Reading a nanobody interface, edit by edit

The starting design is a 113-residue nanobody modelled against a carbohydrate-binding protein from Bacteroidota, possibly a single domain of it. All structures and binding effects here are computed estimates that only experiments could confirm. Residues are numbered sequentially along each chain, with no antibody scheme.

Target: MTSGIQKALQNLNPYQKVEAETIAWSENIKAGQNKEVGSFITAKRNLAFTQIKSVEFGVEGAKKLTVRAGTTHNSKVEIEVRVDSQKGPLIATLKVPLTGGDNRWAMVSSEVLKTTGIHDVFFIFKGQAETDIAFLDYWMLTK

Starting binder: QVQLQESGGGLVQPGGSLRLSCAASGTFNSSYLTGWYRQAPGKERELVASIGGGGTTAYAESVEGRFTISRDNVKNTLYLQMNSLKPEDTAMYYCRDDEYDSWGQGTQVTVSS

In silico complex, binder last:
Amino acid sequence: MTSGIQKALQNLNPYQKVEAETIAWSENIKAGQNKEVGSFITAKRNLAFTQIKSVEFGVEGAKKLTVRAGTTHNSKVEIEVRVDSQKGPLIATLKVPLTGGDNRWAMVSSEVLKTTGIHDVFFIFKGQAETDIAFLDYWMLTK
Amino acid sequence: QVQLQESGGGLVQPGGSLRLSCAASGTFNSSYLTGWYRQAPGKERELVASIGGGGTTAYAESVEGRFTISRDNVKNTLYLQMNSLKPEDTAMYYCRDDEYDSWGQGTQVTVSS
Repeated sequence: MTSGIQKALQNLNPYQKVEAETIAWSENIKAGQNKEVGSFITAKRNLAFTQIKSVEFGVEGAKKLTVRAGTTHNSKVEIEVRVDSQKGPLIATLKVPLTGGDNRWAMVSSEVLKTTGIHDVFFIFKGQAETDIAFLDYWMLTK
Repeated sequence: QVQLQESGGGLVQPGGSLRLSCAASGTFNSSYLTGWYRQAPGKERELVASIGGGGTTAYAESVEGRFTISRDNVKNTLYLQMNSLKPEDTAMYYCRDDEYDSWGQGTQVTVSS
């Protein structure tokens, strides 16, 4: 008997599409809308981040993290994914491809370091550009 | 500017152990040394272990229980203790400076019978 645990009902389920704007906190992030994809977020500059609270990785955890994202810049743009704090352990890094606009998207994936149970998740955007460095539509984990 | 130097690699038999070190020089805060990566021939470089600012660690499933990452902030050094080594652990191992997005030269680990 698993007494007193309501993990799945109270926590965010990441094994489905999670819209990028589903966040508890953020810095240097702006919201956007596109009639064809709905809401998305834009990372305004280097080290912009989102915090998603109480993400349920489950007892086995995930093997893969997938994001739908893009950038307008030729320079290297990455999303670092860390757990528990902005300085927490890195569990995945995604290279954001040049797609050419906030209406142009690609799916990118990375393996995820073993992470189980409930964690806050931080998406930290890195890029050298001085303007909006990346767009994110949604993310998801898969087993 | 930071210079990174990995060391501790070598040839070892299956089941053996090695301890890798990544030393940083120059004006440096070792909290930027947070992960060990490896690259086998013909494959992409992959993260195998990470350590956060508070000391919390994470590992790839393939090395969990066998590898231990640690950091010595006084010596500005990141370590990877590698136990129960297997042939599939054969790779060039790197540390990364998160602040300047730079890599060391790497240290080769070869596990063969």

The binder's CDR2 lies along a target loop, where Gly53 and Ser50 hydrogen-bond to the backbone of target Lys87 and Leu90. Binder Leu47 rests against target Leu90 and Leu113, while binder Tyr59 and Glu64 hold target Lys114. In CDR3, Arg96, Asp98 and Asp101 form salt bridges with target Glu78, Arg82 and Lys76, respectively. This design is the current lead.

Q: Binder Thr34, in CDR1, only grazes target Arg82. Is predicted binding tighter or looser after Thr34 to Asp?

A: Tighter. Asp34 forms a salt bridge with Arg82, and binder Tyr32 settles against target Lys87. The carboxylate probably helps by giving the arginine a charged partner, which threonine cannot. This becomes the current lead.

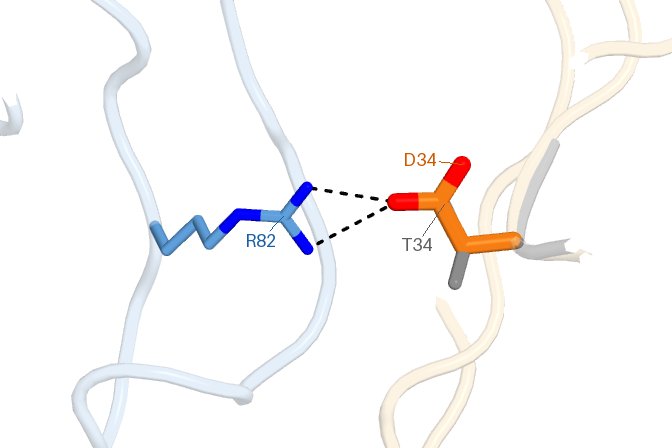
Thr34 to Asp beside target Arg82, with the old side chain gray, the new one orange and target residues blue. These views use one predicted model apiece and draw its polar contacts as dashes; some don't hold up in repeat predictions, and the text doesn't count them.

Q: In CDR2, binder Gly52 skims target Lys87, Gly88 and Pro89, and Thr56 leans on Pro89. What do Gly52 to Leu and Thr56 to Leu together do to predicted affinity?

A: They reduce it greatly, and no reliable binding arrangement emerges. Larger side chains may crowd the target loop, though the paired edits cannot be judged separately.

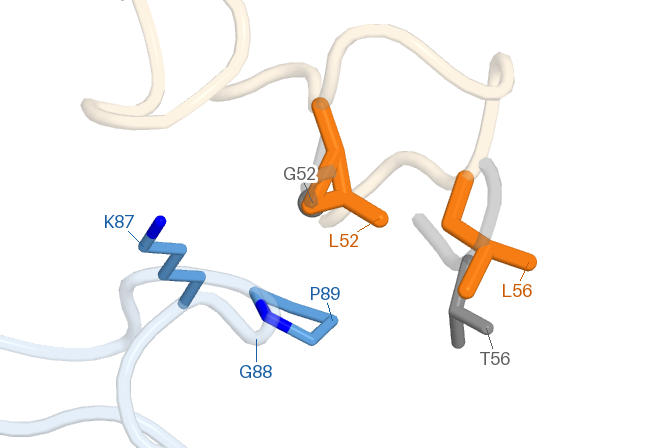
Gly52 to Leu and Thr56 to Leu, with target Lys87, Gly88 and Pro89.

Q: In the current lead, binder Asp101 in CDR3 just brushes target Lys76. What is Asp101 to Phe expected to do to binding?

A: Likely very little. The ring lies against target Lys76, Glu78 and Lys126, and its backbone hydrogen-bonds to Lys76, but binder Tyr32 leaves target Lys87. Gains and losses may cancel, and the edit is not kept.

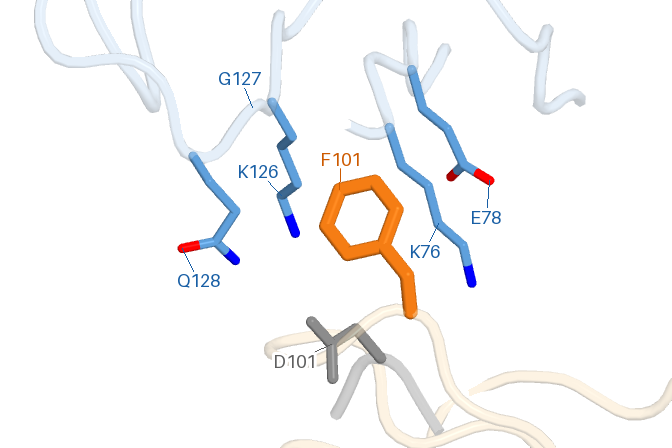
Asp101 to Phe, with target Lys76, Glu78 and Lys126.

Q: Return to binder Gly52, at the edge of target residues 87 to 89. Does Gly52 to Asp make the modelled association less stable?

A: Yes, much less. The binder takes a different pose, with Asp52 salt-bridged to target Lys95. Both designs that replace this glycine fare badly, suggesting that the original fit needs its small size or backbone flexibility.

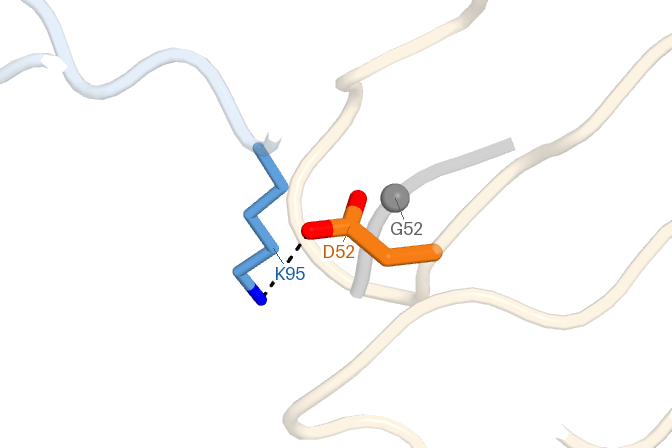
Gly52 to Asp with target Lys95, the old binder overlaid on the new pose.

Q: Binder Ser50, in CDR2, touches target Pro89 and Leu90 and hydrogen-bonds to the Leu90 backbone. Is the Ser50 to Tyr variant predicted to bind more strongly?

A: No, far more weakly, and its placement is uncertain. Tyrosine keeps a hydroxyl but carries it on a bulky ring, which probably cannot fit where serine does.

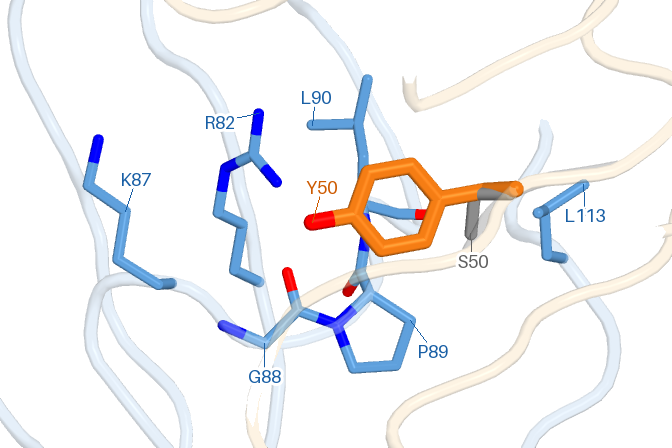
Ser50 to Tyr overlaid on the earlier pose, with target Pro89, Leu90 and their neighbours.

Q: Binder Asp34 pairs with target Arg82, Thr57 grazes Pro89, and Ala58 meets Leu113. Binder Asp98 now pairs with target Lys87 and makes a backbone hydrogen bond with Lys126. Is modelled binding tighter or looser after Asp34 to Gly, Thr57 to Asn, Ala58 to Ser and Asp98 to Asn?

A: Much looser. Gly34 and Asn57 make no lasting contact, while Ser58 still meets Leu113. Asn98 keeps the Lys126 bond and hydrogen-bonds to target Glu80. Losing the salt bridges is a plausible cause, but no edit is isolated.

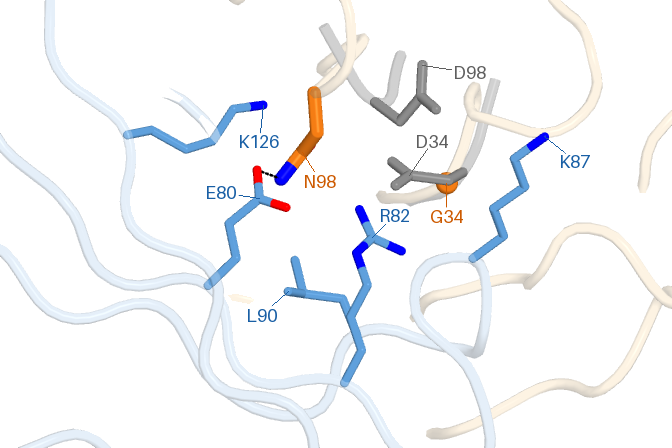
Asp98 to Asn and Asp34 to Gly, with target Glu80, Arg82, Lys87 and Lys126.

Q: Binder Thr56 rests on target Pro89. What does Thr56 to Val do to computed affinity?

A: It reduces it. Val56 still touches Pro89 and binder Asp98 gains a salt bridge to target Lys126, but binder Tyr32 loses target Lys87. Valine has nearly threonine's shape, so the missing hydroxyl may matter, though the contacts do not show how.

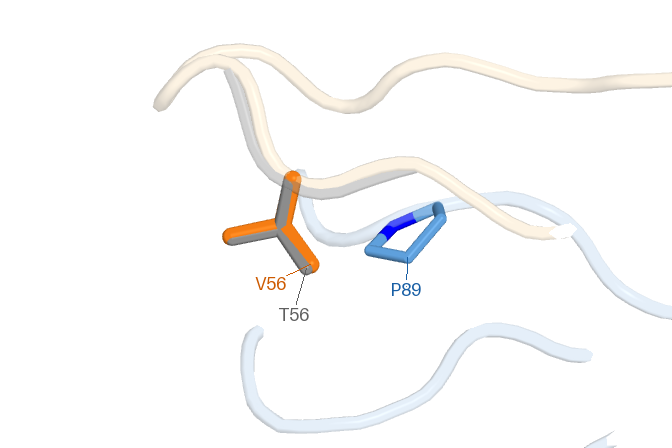
Thr56 to Val beside target Pro89.

Q: Binder Ser31 has no regular target partner, Gly53 bonds to the Lys87 backbone, Asp98 engages Lys87 and Lys126, and Asp101 brushes Lys76. What are Ser31 to Leu, Gly53 to Ser, Asp98 to Thr and Asp101 to Phe expected to do to binding?

A: Likely enhance it. Leu31 stays clear of the target, and Ser53 keeps the backbone bond while nestling against Lys87. Thr98 only skims target Glu80 and Lys126, and Phe101 covers Lys76, Glu78 and Lys126. The ring may suit those side chains' carbon stems, but it brought no gain alone, so credit belongs to the set. All four edits enter the current lead.

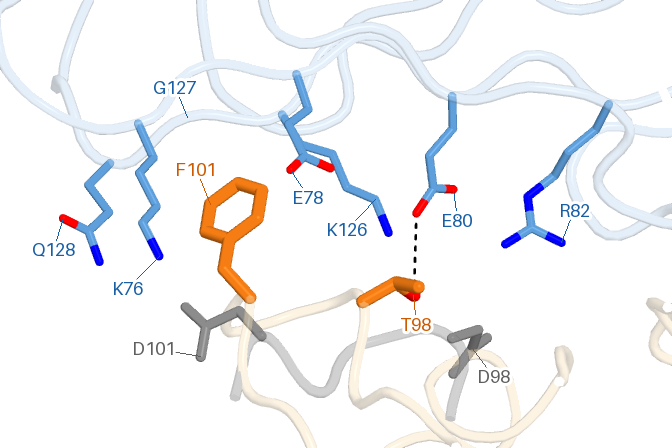
Asp101 to Phe and Asp98 to Thr, with target Lys76, Glu78, Glu80 and Lys126.

Q: Binder Ser53 holds target Lys87, Thr57 and Thr98 touch the target only lightly, and Phe101 covers Lys76, Glu78 and Lys126. Do Ser53 to Gly, Thr57 to Ile, Thr98 to Asp and Phe101 to Asp make the predicted association less stable?

A: Yes, far less. Gly53 keeps only the backbone bond, and Ile57 and Asp101 have no persistent contact. Asp98 forms salt bridges with target Arg82, Lys87 and Lys126 but sits near the like-charged Glu80. Binder Arg96 trades target Glu78 for Glu80 and nears Arg82. The new bridges apparently cannot repay the lost packing and the repulsions, though Ile57 could also contribute.

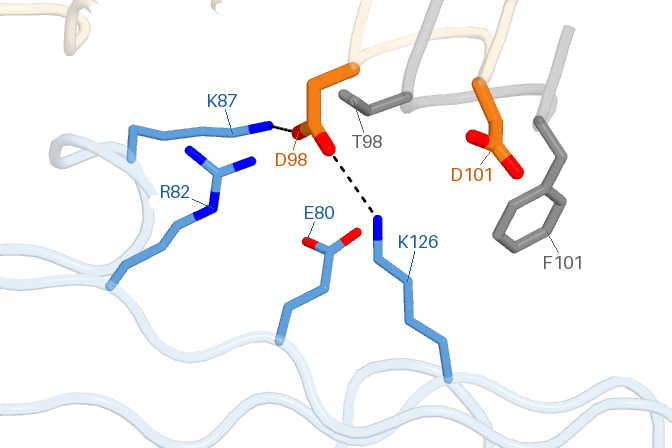
Thr98 to Asp and Phe101 to Asp with target Glu80, Arg82, Lys87 and Lys126, the old binder overlaid on the new pose.

Q: Binder Asn29, in CDR1, has no consistent target contact. Is the Asn29 to Ser variant a stronger binder in the model?

A: No, it is predicted to bind about as well. Ser29 also stays off the target, which probably explains it, although binder Thr98 gains contact with target Glu80 and a hydrogen bond to Lys126. The current lead stands.

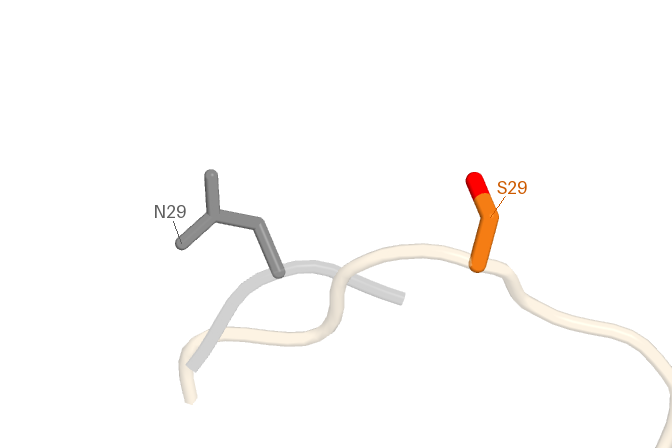
Asn29 to Ser, the old binder overlaid on the new pose, with no target residue close enough to draw.

Q: Binder Arg96, in CDR3, forms a salt bridge with target Glu78. Is computed binding tighter or looser after Arg96 to Asn?

A: Much looser. Short, neutral Asn96 makes no lasting contact. Binder Ser53 and Phe101 also lose their packing against target Lys87 and Lys76, and binder Glu61 loses a salt bridge to target Lys63. The arginine's reach and charge seem to steady the wider interface.

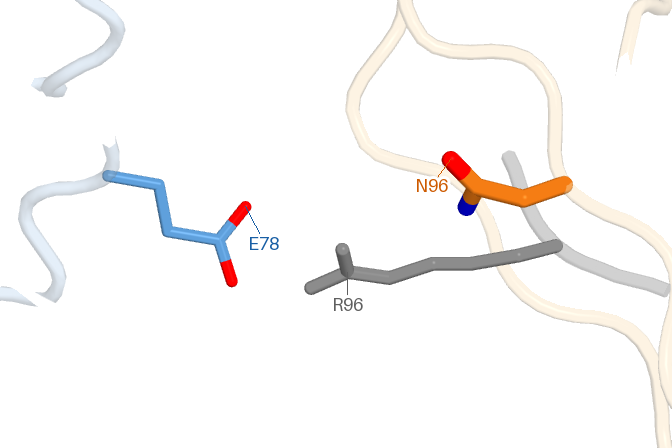
Arg96 to Asn beside target Glu78.

Q: Binder Ala58 meets target Leu113, and Phe101 spans Lys76, Glu78 and Lys126. What do Ala58 to Ser and Phe101 to Leu do to predicted affinity?

A: They reduce it. Ser58 still meets Leu113. Leu101 touches Lys126 and makes a backbone hydrogen bond with Lys76, but no longer rests against Lys76 or Glu78. Either the smaller covering surface or a polar hydroxyl beside the target's leucine could be responsible.

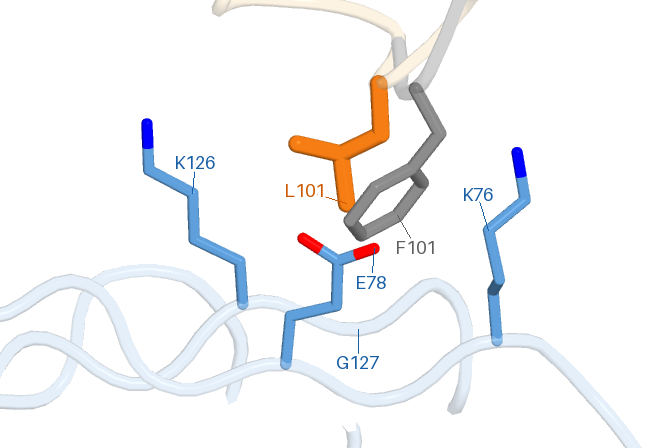
Phe101 to Leu, with target Lys76, Glu78, Lys126 and Gly127.

Q: Again binder Ala58 sits by target Leu113, while Thr98 skims Glu80 and Lys126. What are Ala58 to Tyr and Thr98 to Arg expected to do to binding?

A: Likely diminish it sharply, and the model finds no convincing complex. Tyrosine may be too large beside Leu113, or arginine may be repelled by target Arg82, Lys87 and Lys126.

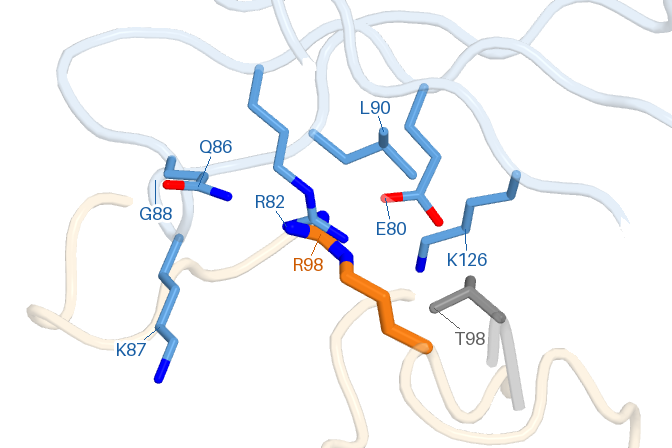
Thr98 to Arg overlaid on the earlier pose, with target Glu80, Arg82, Lys87 and Lys126.

Q: Neither binder Asn29 nor Tyr100, in CDR3, stays in touch with the target. Do Asn29 to Ser and Tyr100 to Arg make the modelled association less stable?

A: No, it becomes more stable. Neither new residue makes a lasting contact, and binder Ser53 loses its packing against target Lys87, so the contacts do not explain the gain. Ser29 alone changed little, which points to Arg100 or to the combination. Both edits join the current lead.

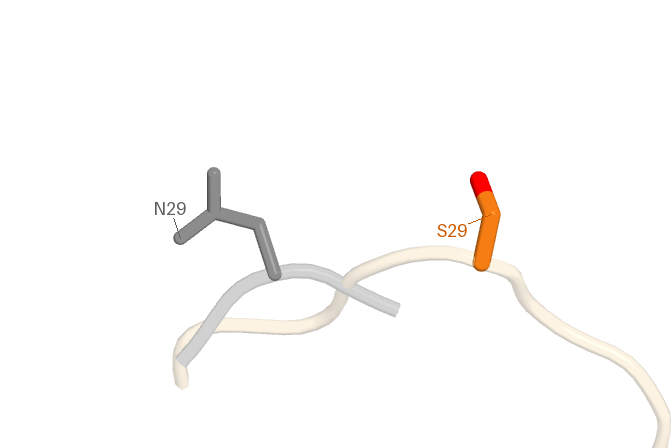
Asn29 to Ser, the old binder overlaid on the new pose, with no target residue within drawing range.

Q: Binder Ser53 shares a backbone hydrogen bond with target Lys87. Is the Ser53 to Asp variant predicted to be a stronger binder?

A: No, it comes out about the same. Asp53 keeps that bond and touches Lys87 without forming a salt bridge. Glycine, serine and aspartate all make the bond, so the backbone probably does the main work here. The edit is not kept.

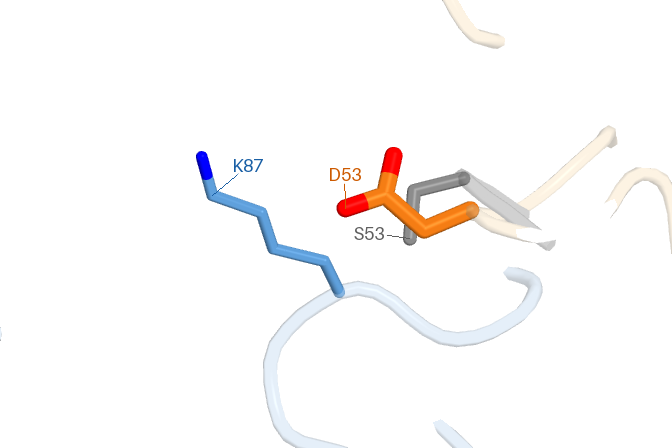
Ser53 to Asp beside target Lys87.

The best design overall carries Asn29 to Ser, Ser31 to Leu, Thr34 to Asp, Gly53 to Ser, Asp98 to Thr, Tyr100 to Arg and Asp101 to Phe. It is predicted to bind far better than the start, with a confidently modelled interface.

Final binder: QVQLQESGGGLVQPGGSLRLSCAASGTFSSLYLDGWYRQAPGKERELVASIGSGGTTAYAESVEGRFTISRDNVKNTLYLQMNSLKPEDTAMYYCRDTERFSWGQGTQVTVSS

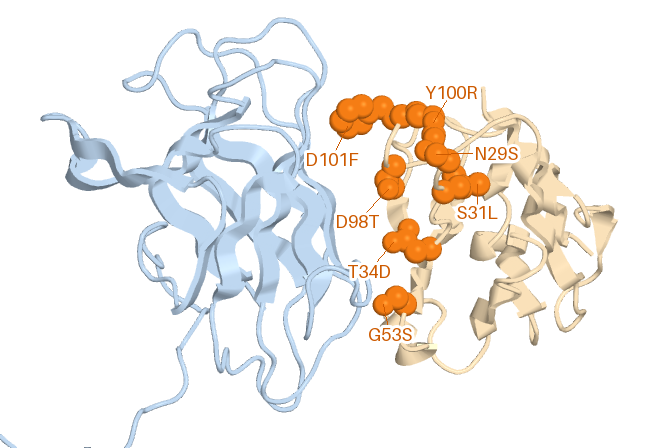
The whole final complex, target pale blue and binder pale orange, with side chains that differ from the start as orange spheres.

What does this target want? The predictions favor an acid at binder position 34 facing target Arg82, and a long, positive side chain at 96 facing Glu78. They favor a close CDR2 fit along target residues 87 to 90, with small Ser50, Gly52, a backbone bond from position 53, and threonine over valine at 56.

Binder Leu47 and Ala58 supply nonpolar contact with target Leu113, while Tyr59 and Glu64 hold Lys114 and Glu61 pairs with Lys63. An aromatic ring at 101, over target Lys76, Glu78 and Lys126, and neutral Thr98 are favored as part of a set. Arg100 accompanies a predicted gain that remains unexplained.

The predictions argue against bulk at 50, replacing Gly52 and removing Arg96. Designs with serine or tyrosine at 58, or arginine at 98, also fare poorly, though always alongside other edits. On this charged surface, extra salt bridges are no assurance of tighter predicted binding.